The starting design is a 73-residue helical minibinder modelled against Orf81, a protein from Enterobacterales.

Target sequence: MLSLIPHENSQISRSAITPYFNYEKAVALRRMALKAGASLPRYLLAPEITVLLDYLPDLRQRLLFDTLWNTGARINECLVLTPGDFELDGAGPFVTLKTLKQRHRGPGRPENGEALKRIVPLSDPAYVRRLQEYAATMKITRRKPLWPMKSDDTARNWLKAAVQRAERDGVTFTIPITPHTFRHSFAMHLLQNGLPFKVLQAYMGHQDTKSTEIYTRIFALDVGHQYGVRFSMDTLDARALLLP

Starting binder sequence: DEEEERGIAILDRTVERLRAAQSEEEIARVYRSGLEQLKDPEMRNNLAFQALLVALDRTGDADRAERIYRELA

Co-folded model of the target and the binder:
Amino acid sequence: MLSLIPHENSQISRSAITPYFNYEKAVALRRMALKAGASLPRYLLAPEITVLLDYLPDLRQRLLFDTLWNTGARINECLVLTPGDFELDGAGPFVTLKTLKQRHRGPGRPENGEALKRIVPLSDPAYVRRLQEYAATMKITRRKPLWPMKSDDTARNWLKAAVQRAERDGVTFTIPITPHTFRHSFAMHLLQNGLPFKVLQAYMGHQDTKSTEIYTRIFALDVGHQYGVRFSMDTLDARALLLP
Amino acid sequence: DEEEERGIAILDRTVERLRAAQSEEEIARVYRSGLEQLKDPEMRNNLAFQALLVALDRTGDADRAERIYRELA
Repeated sequence: MLSLIPHENSQISRSAITPYFNYEKAVALRRMALKAGASLPRYLLAPEITVLLDYLPDLRQRLLFDTLWNTGARINECLVLTPGDFELDGAGPFVTLKTLKQRHRGPGRPENGEALKRIVPLSDPAYVRRLQEYAATMKITRRKPLWPMKSDDTARNWLKAAVQRAERDGVTFTIPITPHTFRHSFAMHLLQNGLPFKVLQAYMGHQDTKSTEIYTRIFALDVGHQYGVRFSMDTLDARALLLP
Repeated sequence: DEEEERGIAILDRTVERLRAAQSEEEIARVYRSGLEQLKDPEMRNNLAFQALLVALDRTGDADRAERIYRELA
């Protein structure tokens, strides 16, 4: 057993899965995977995301992308989230993500199916605090969307502006930055921290079936909290890691 | 379905063996064995990523880890 389980003489604990991956190793790994022609998505590392989030100018914008980063949600799943979709008061905070299932048989317009659900753990306490503070500050009630827009165009424009502000400060990103970037980065972040493929695939909603909701609620949620992967880091520390 | 579930089980088992591997030769052998059994491109990419991660952890040397990956490709 490797990085997820300490050597035989060590206790297995939540703390053995540290909040921060070694940045130099993570950069080398990303470079090797891309250079070697692996068909991996383009993604950012936690320090890079932390700095990018700091270039979003207000709490509403920051929390949107902070949520994509912490949940791996698709942008359309994220934009419909309400405070009621979050369970924050228990020992294992989580969010319920919903995707409309479409059935495509024969000609004609697609039919809307019932929403499919999946549970994603929120294992980073700092994110949970920021979410709670945001909802309270903005006085968002249980059934109202956390964000005011219905289209991802606004989110894309917010990101474009943030990247431009970063560039004026001399901070550049080597990949295109879109809402999908955060979802890809979530997946790679968990993968680097050793989560089983089946668990990750379930959080990503790749198989979107009724069995996915049961699996995530009964099993994967506990696994996610046992790994305790952290997403948040100090902004000054993140900037220091990105300096030449 | 059943083929996908079999593939996932193979992947998870192979990753566990990679993480237990103690040498470059063992990493390569375990990776190749798993790759021969996996058809799904996403699973094959995940296995490759895990092999690279293990190789980097063991050697501490990105060039050496990359050579291991190239031998696996």

Binder helix 1 lays I8 and L11 against target F197, while D12 and R19 hydrogen-bond to the target backbone. Helix 3 presses F49, L52, L53 and L56 onto a largely hydrophobic surface that includes target L29, M32, M188 and L191. Helix 4 reaches target R31, M32, K35 and A36.

All structures and outcomes here come from computation, with no laboratory measurement behind them. Each step makes substitutions in the binder and is compared with the current lead, the best design up to that point.

## Step 1: positions 19 and 45

What happens when R19Y in helix 1 is combined with N45L in helix 3?

Prediction: The pair is predicted to destabilize the complex. R19 rests on target G194 and hydrogen-bonds to its backbone, while N45 only grazes target S39. The variant has no reliable pose, so its new contacts are unknown. Tyrosine may be unable to reproduce arginine's bond, but either substitution could be responsible.

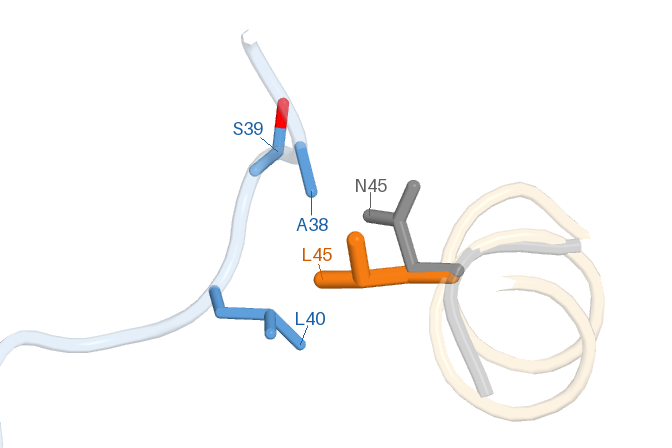
N45L overlaid on the earlier pose near target A38, S39 and L40, with the old side chain gray, the new one orange and target residues blue. Here and below, any dashes link polar atoms that lie close in one sampled model; the text counts only contacts that most of the models share.

## Step 2: positions 42 and 45

How does the starting design respond to E42T with N45S, both in helix 3?

Prediction: These substitutions are expected to destabilize the complex. E42 lies against target F197, which the shorter threonine might not reach. Serine keeps position 45 polar beside target S39. The variant's placement is uncertain, and the two effects cannot be separated.

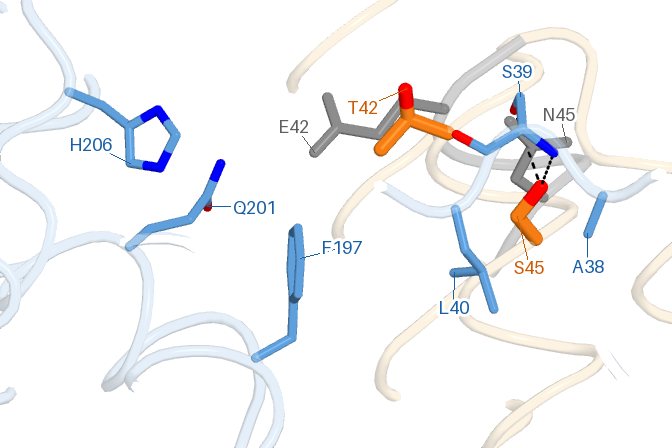
N45S and E42T with target A38, S39, L40, F197, Q201 and H206.

## Step 3: positions 56 and 58

What do L56Q and R58M do in helix 3?

Prediction: Together they destabilize the modelled complex. L56 sits against target K25, L29 and M32, whereas R58 has no lasting target contact. No dependable pose emerges, but a polar amide on this greasy patch is a plausible cause.

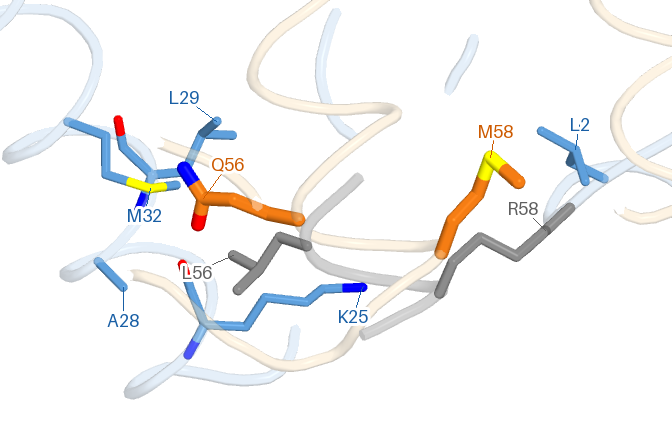
L56Q and R58M overlaid on the earlier pose, with target L2, K25, A28, L29 and M32.

## Step 4: positions 49 and 57

How does helix 3 fare with F49A and D57P?

Prediction: The complex is predicted to be destabilized. F49 nestles among target L29, M188, L191 and Q192, and D57 forms a salt bridge with target K25. Alanine removes the ring, while proline removes the charge and can distort a helix. Either could explain why the variant finds no clear pose.

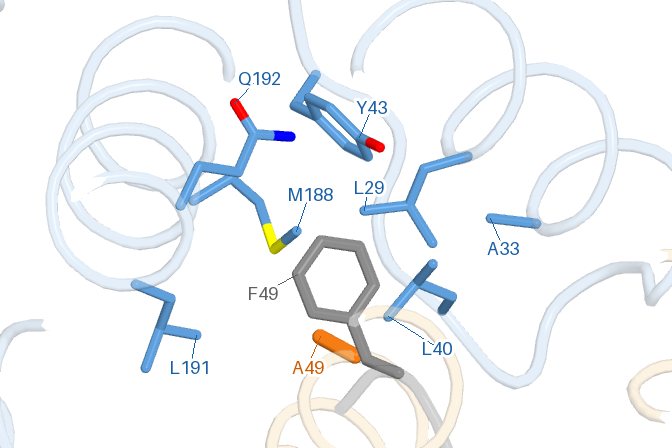
F49A with target L29, A33, L40, Y43, M188, L191 and Q192.

## Step 5: positions 45 and 66

What follows from N45A in helix 3 with E66D in helix 4?

Prediction: The pair is predicted to stabilize the complex, and it becomes the current lead. Where N45 only brushed target S39, A45 fits against target A38 and L40. D66 keeps the contact with target M32 but loses the salt bridges that E66 made to target R31 and K35.

Elsewhere, binder D12 gains packing against target P196 and F197 and a hydrogen bond to the K198 backbone, while binder D57 loses its bridge to target K25. Closer packing may outweigh the lost charge pairs, though neither substitution can be credited alone.

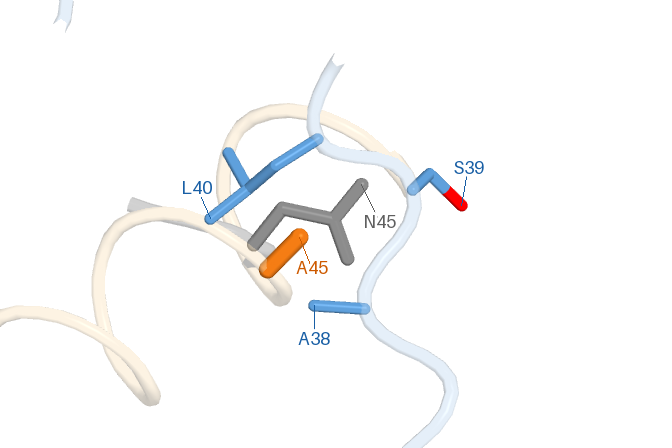
N45A with target A38, S39 and L40.

## Step 6: position 65

With A45 and D66 carried forward, what does A65R do in helix 4?

Prediction: It is expected to destabilize the complex strongly. A65 has no consistent target contact and R65 cannot be placed reliably, so contacts do not explain the result. A long, charged side chain may disturb the binder's own packing.

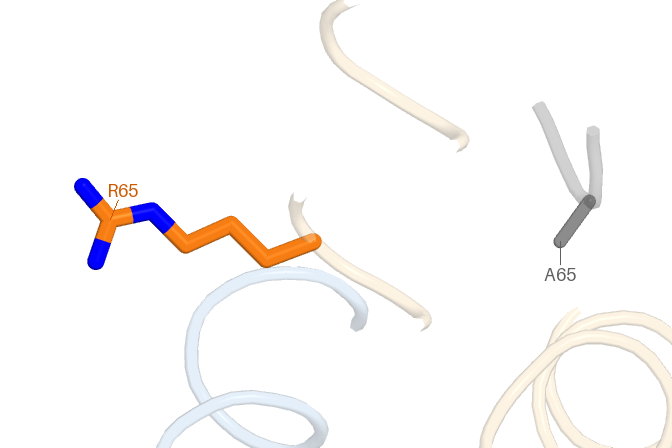
A65R overlaid on the earlier pose, with no target residue close enough to draw.

## Step 7: position 42

What is the effect of E42L in helix 3?

Prediction: The substitution sharply destabilizes the computed complex. In the current lead, E42 only skims target H206, and the leucine variant has no trustworthy pose. So faint a contact hardly accounts for the loss. Glutamate may instead help by keeping the start of the helix polar and charged.

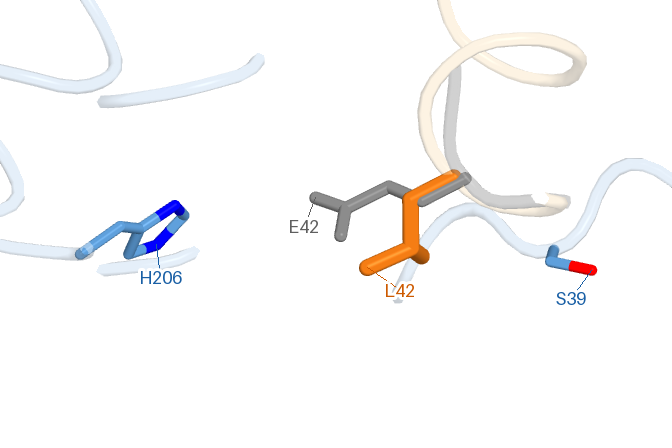
E42L overlaid on the earlier pose, with target S39 and H206.

## Step 8: positions 8 and 56

How do I8Y in helix 1 and L56V in helix 3 affect the design?

Prediction: They are predicted to destabilize the complex greatly. I8 lies against target F197 and K198, and L56 against target F21, L29 and M32. Tyrosine could crowd the first site, and valine could fall short of the second. The variant's pose is unresolved, and neither cause is isolated.

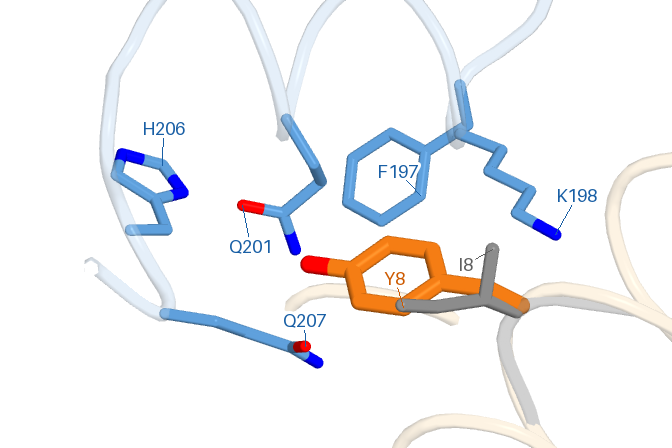
I8Y overlaid on the earlier pose, with target F197, K198, Q201, H206 and Q207.

## Step 9: positions 5 and 19

What comes of E5L with R19V, both in helix 1?

Prediction: A large destabilization of the complex is expected. E5 makes only glancing contact with target Q207, but R19 hydrogen-bonds to the backbone of target G194, which a valine side chain cannot do. That may contribute, though the variant has no settled pose and E5L could also matter.

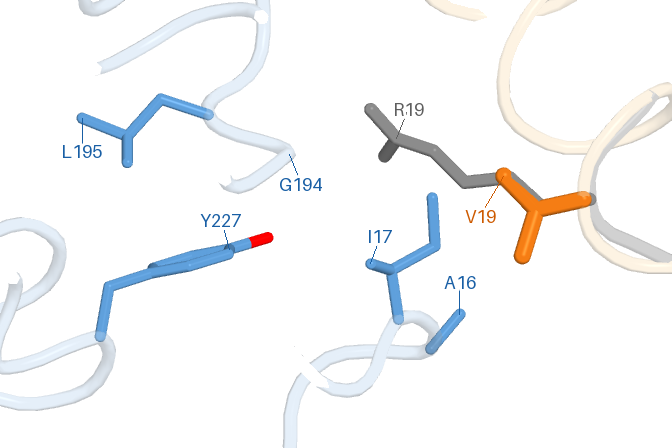
R19V overlaid on the earlier pose, with target A16, I17, G194, L195 and Y227.

## Step 10: position 69

What does Y69H do in helix 4?

Prediction: Histidine is predicted to destabilize the complex. Y69 leans on target A36, while the new ring's contacts cannot be assigned. One reading is that a smaller, more polar ring is a poor match for nonpolar surroundings.

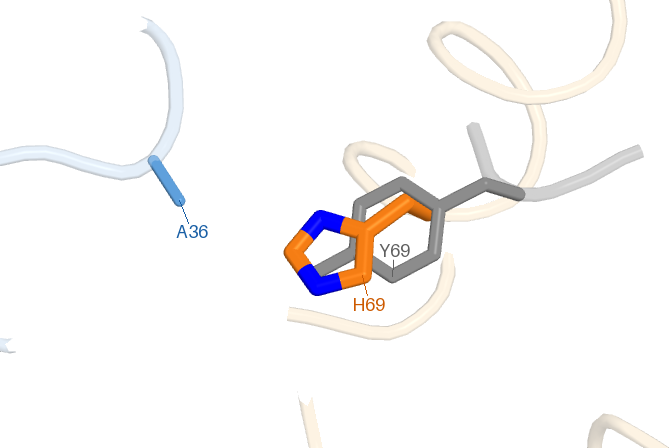
Y69H with target A36.

## Step 11: position 46

How does N46S in helix 3 turn out?

Prediction: It destabilizes the modelled complex. N46 is one of several binder residues around target F197. The variant's position is uncertain, but serine may be too short to cover its share of that ring.

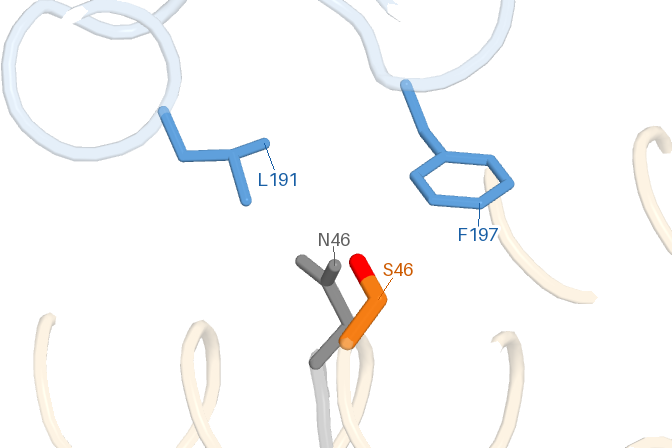
N46S with target L191 and F197.

## Step 12: position 50

What happens with Q50L in helix 3?

Prediction: The complex is predicted to be strongly destabilized. Q50 hydrogen-bonds to the backbone of target L191, and the variant has no dependable pose. Leucine is similar in size but has no polar group, so the missing bond is a likely cause.

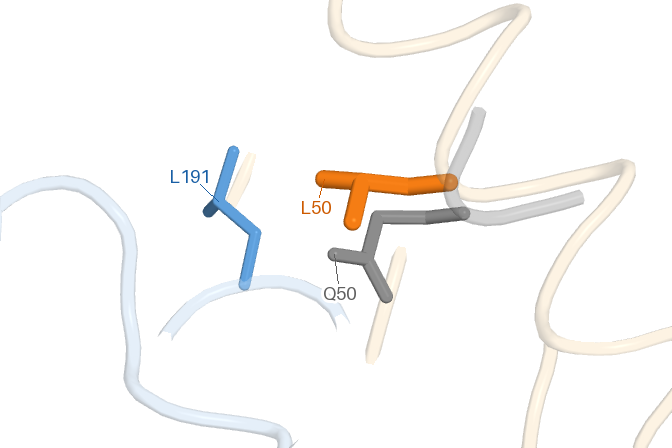
Q50L overlaid on the earlier pose, with target L191.

## Step 13: positions 49 and 50

What if F49L and Q50L are made together in helix 3?

Prediction: The pair is expected to destabilize the complex, though less than Q50L alone. F49 contacts target L29, A33, L40, M188, L191 and Q192, and leucine keeps that position hydrophobic. Position 50 again cannot bond to the target backbone. With no clear pose, contacts do not explain the milder loss.

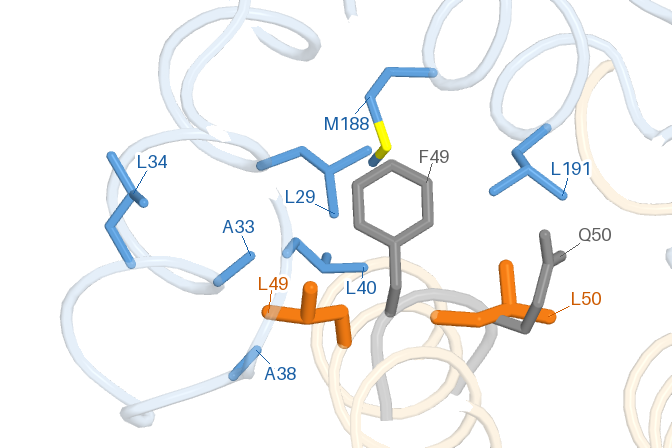
F49L and Q50L overlaid on the earlier pose, with target L29, A33, L34, A38, L40, M188 and L191.

## Step 14: positions 11 and 49

How does the design respond to L11V in helix 1 with F49R in helix 3?

Prediction: These substitutions severely destabilize the computed complex. L11 touches target F197, and F49 occupies the hydrophobic pocket around target L29 and M188. The variant cannot be placed with confidence. Burying a charge there is probably costly, and valine's shorter reach may add to the loss.

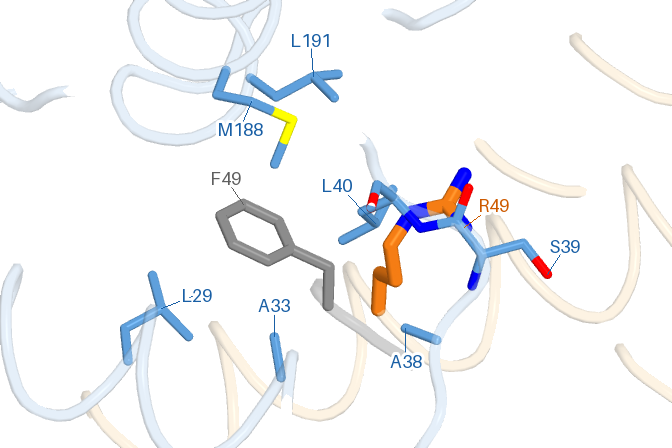
F49R overlaid on the earlier pose, with target L29, A33, A38, S39, L40, M188 and L191.

## Step 15: positions 19 and 60

What do R19Q in helix 1 and G60Y in the loop after helix 3 do?

Prediction: They are predicted to destabilize the complex. R19 bonds to the backbone of target G194, while G60 just brushes target K25. Glutamine may be too short to keep the bond, or the loop may need glycine's flexibility. The uncertain pose leaves both possibilities open.

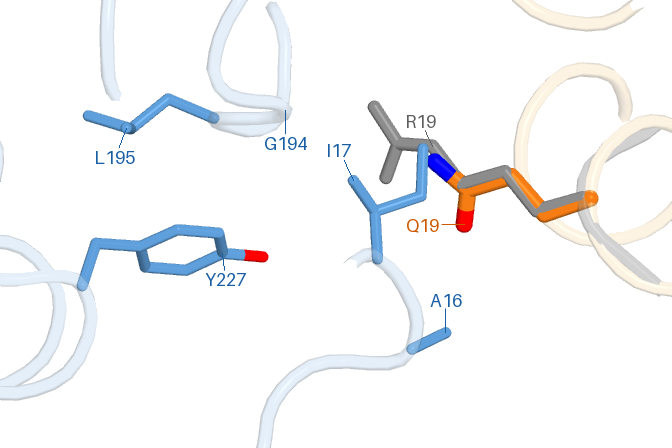
R19Q overlaid on the earlier pose, with target A16, I17, G194, L195 and Y227.

## Step 16: position 11

What is the effect of L11E in helix 1?

Prediction: Glutamate is expected to destabilize the complex greatly. L11 makes a nonpolar contact with target F197, and the variant yields no reliable pose. A carboxylate probably pays heavily for giving up water beside that ring.

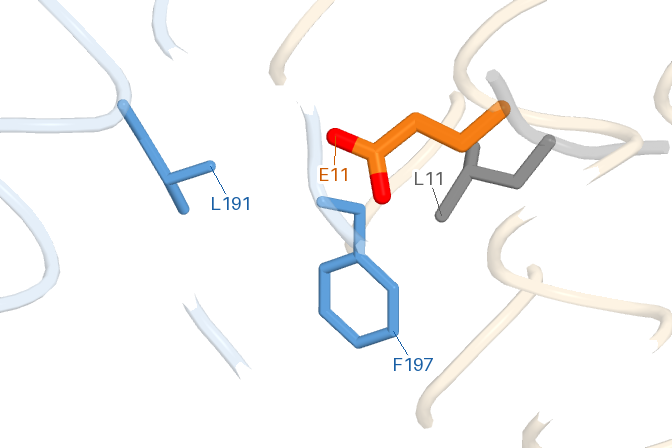
L11E overlaid on the earlier pose, with target L191 and F197.

## Step 17: position 69

How does Y69M in helix 4 turn out?

Prediction: It is predicted to stabilize the complex strongly and joins A45 and D66 in the current lead. Y69 touched target A36, yet M69 has no lasting target contact, and binder D66 loses its contact with target M32. Contacts therefore do not explain the gain. A nonpolar side chain without a ring may let the binder's helices settle better than tyrosine or histidine does.

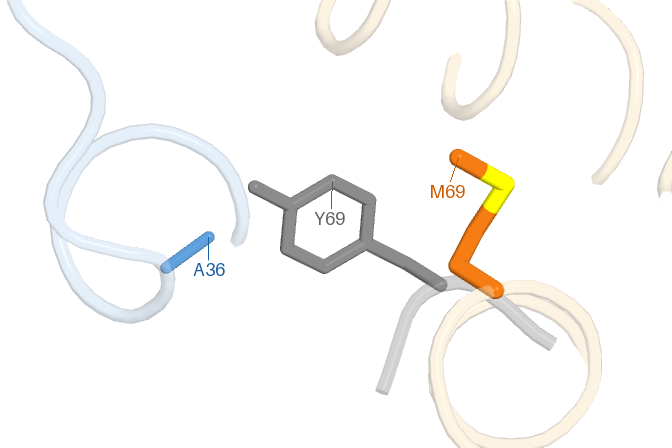
Y69M with target A36.

## Step 18: position 69

What follows from M69V in helix 4?

Prediction: Valine further stabilizes the modelled complex and is kept. Neither side chain holds a steady target contact, so the effect appears indirect. Binder L56 and D57 gain contacts with target F21, and binder A62 with target M32, while A45 loses one with target S39. The compact side chain may allow helices 3 and 4 to sit more closely on the target.

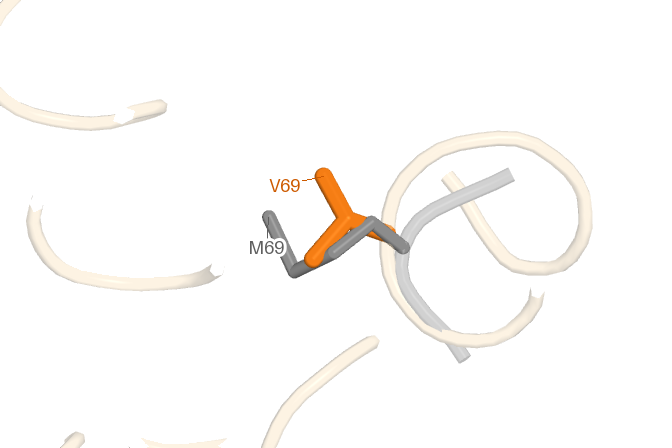
M69V, with no target residue close enough to draw.

## The final design

The best design overall carries N45A, E66D and Y69V. It has a confidently modelled interface and is predicted to form a far more stable complex than the starting design.

Final binder sequence: DEEEERGIAILDRTVERLRAAQSEEEIARVYRSGLEQLKDPEMRANLAFQALLVALDRTGDADRADRIVRELA

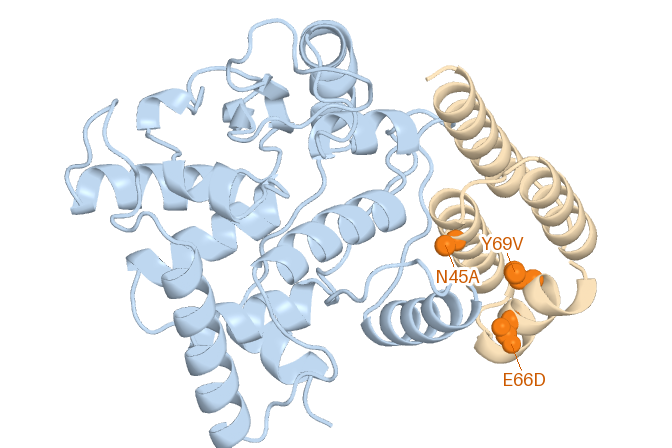
The whole final complex, with the target pale blue, the binder pale orange and side chains that differ from the start shown as orange spheres.

## What this target wants

The predictions favor nonpolar cover for two target surfaces. Target F197 is surrounded by binder I8, L11, M43 and N46. The patch around target F21, L29, M32, A33, M188 and L191 takes the bulky hydrophobic side chains of binder F49, L52, L53 and L56. Small residues fill the edges, with binder A45 against target G37 and L40, and A62, A65 and D66 against target M32.

The favored polar contacts are hydrogen bonds to the target backbone: binder D12 to F197 and K198, R19 to G194, and Q50 to L191. The starting salt bridges appear dispensable. Binder position 69 does best with a compact aliphatic side chain, even without touching the target.

Single substitutions argue against glutamate at binder position 11, leucine at 42 or 50, serine at 46, arginine at 65 and histidine at 69. Paired substitutions suggest, less firmly, keeping R19 and avoiding short, polar or charged side chains at 49 and 56.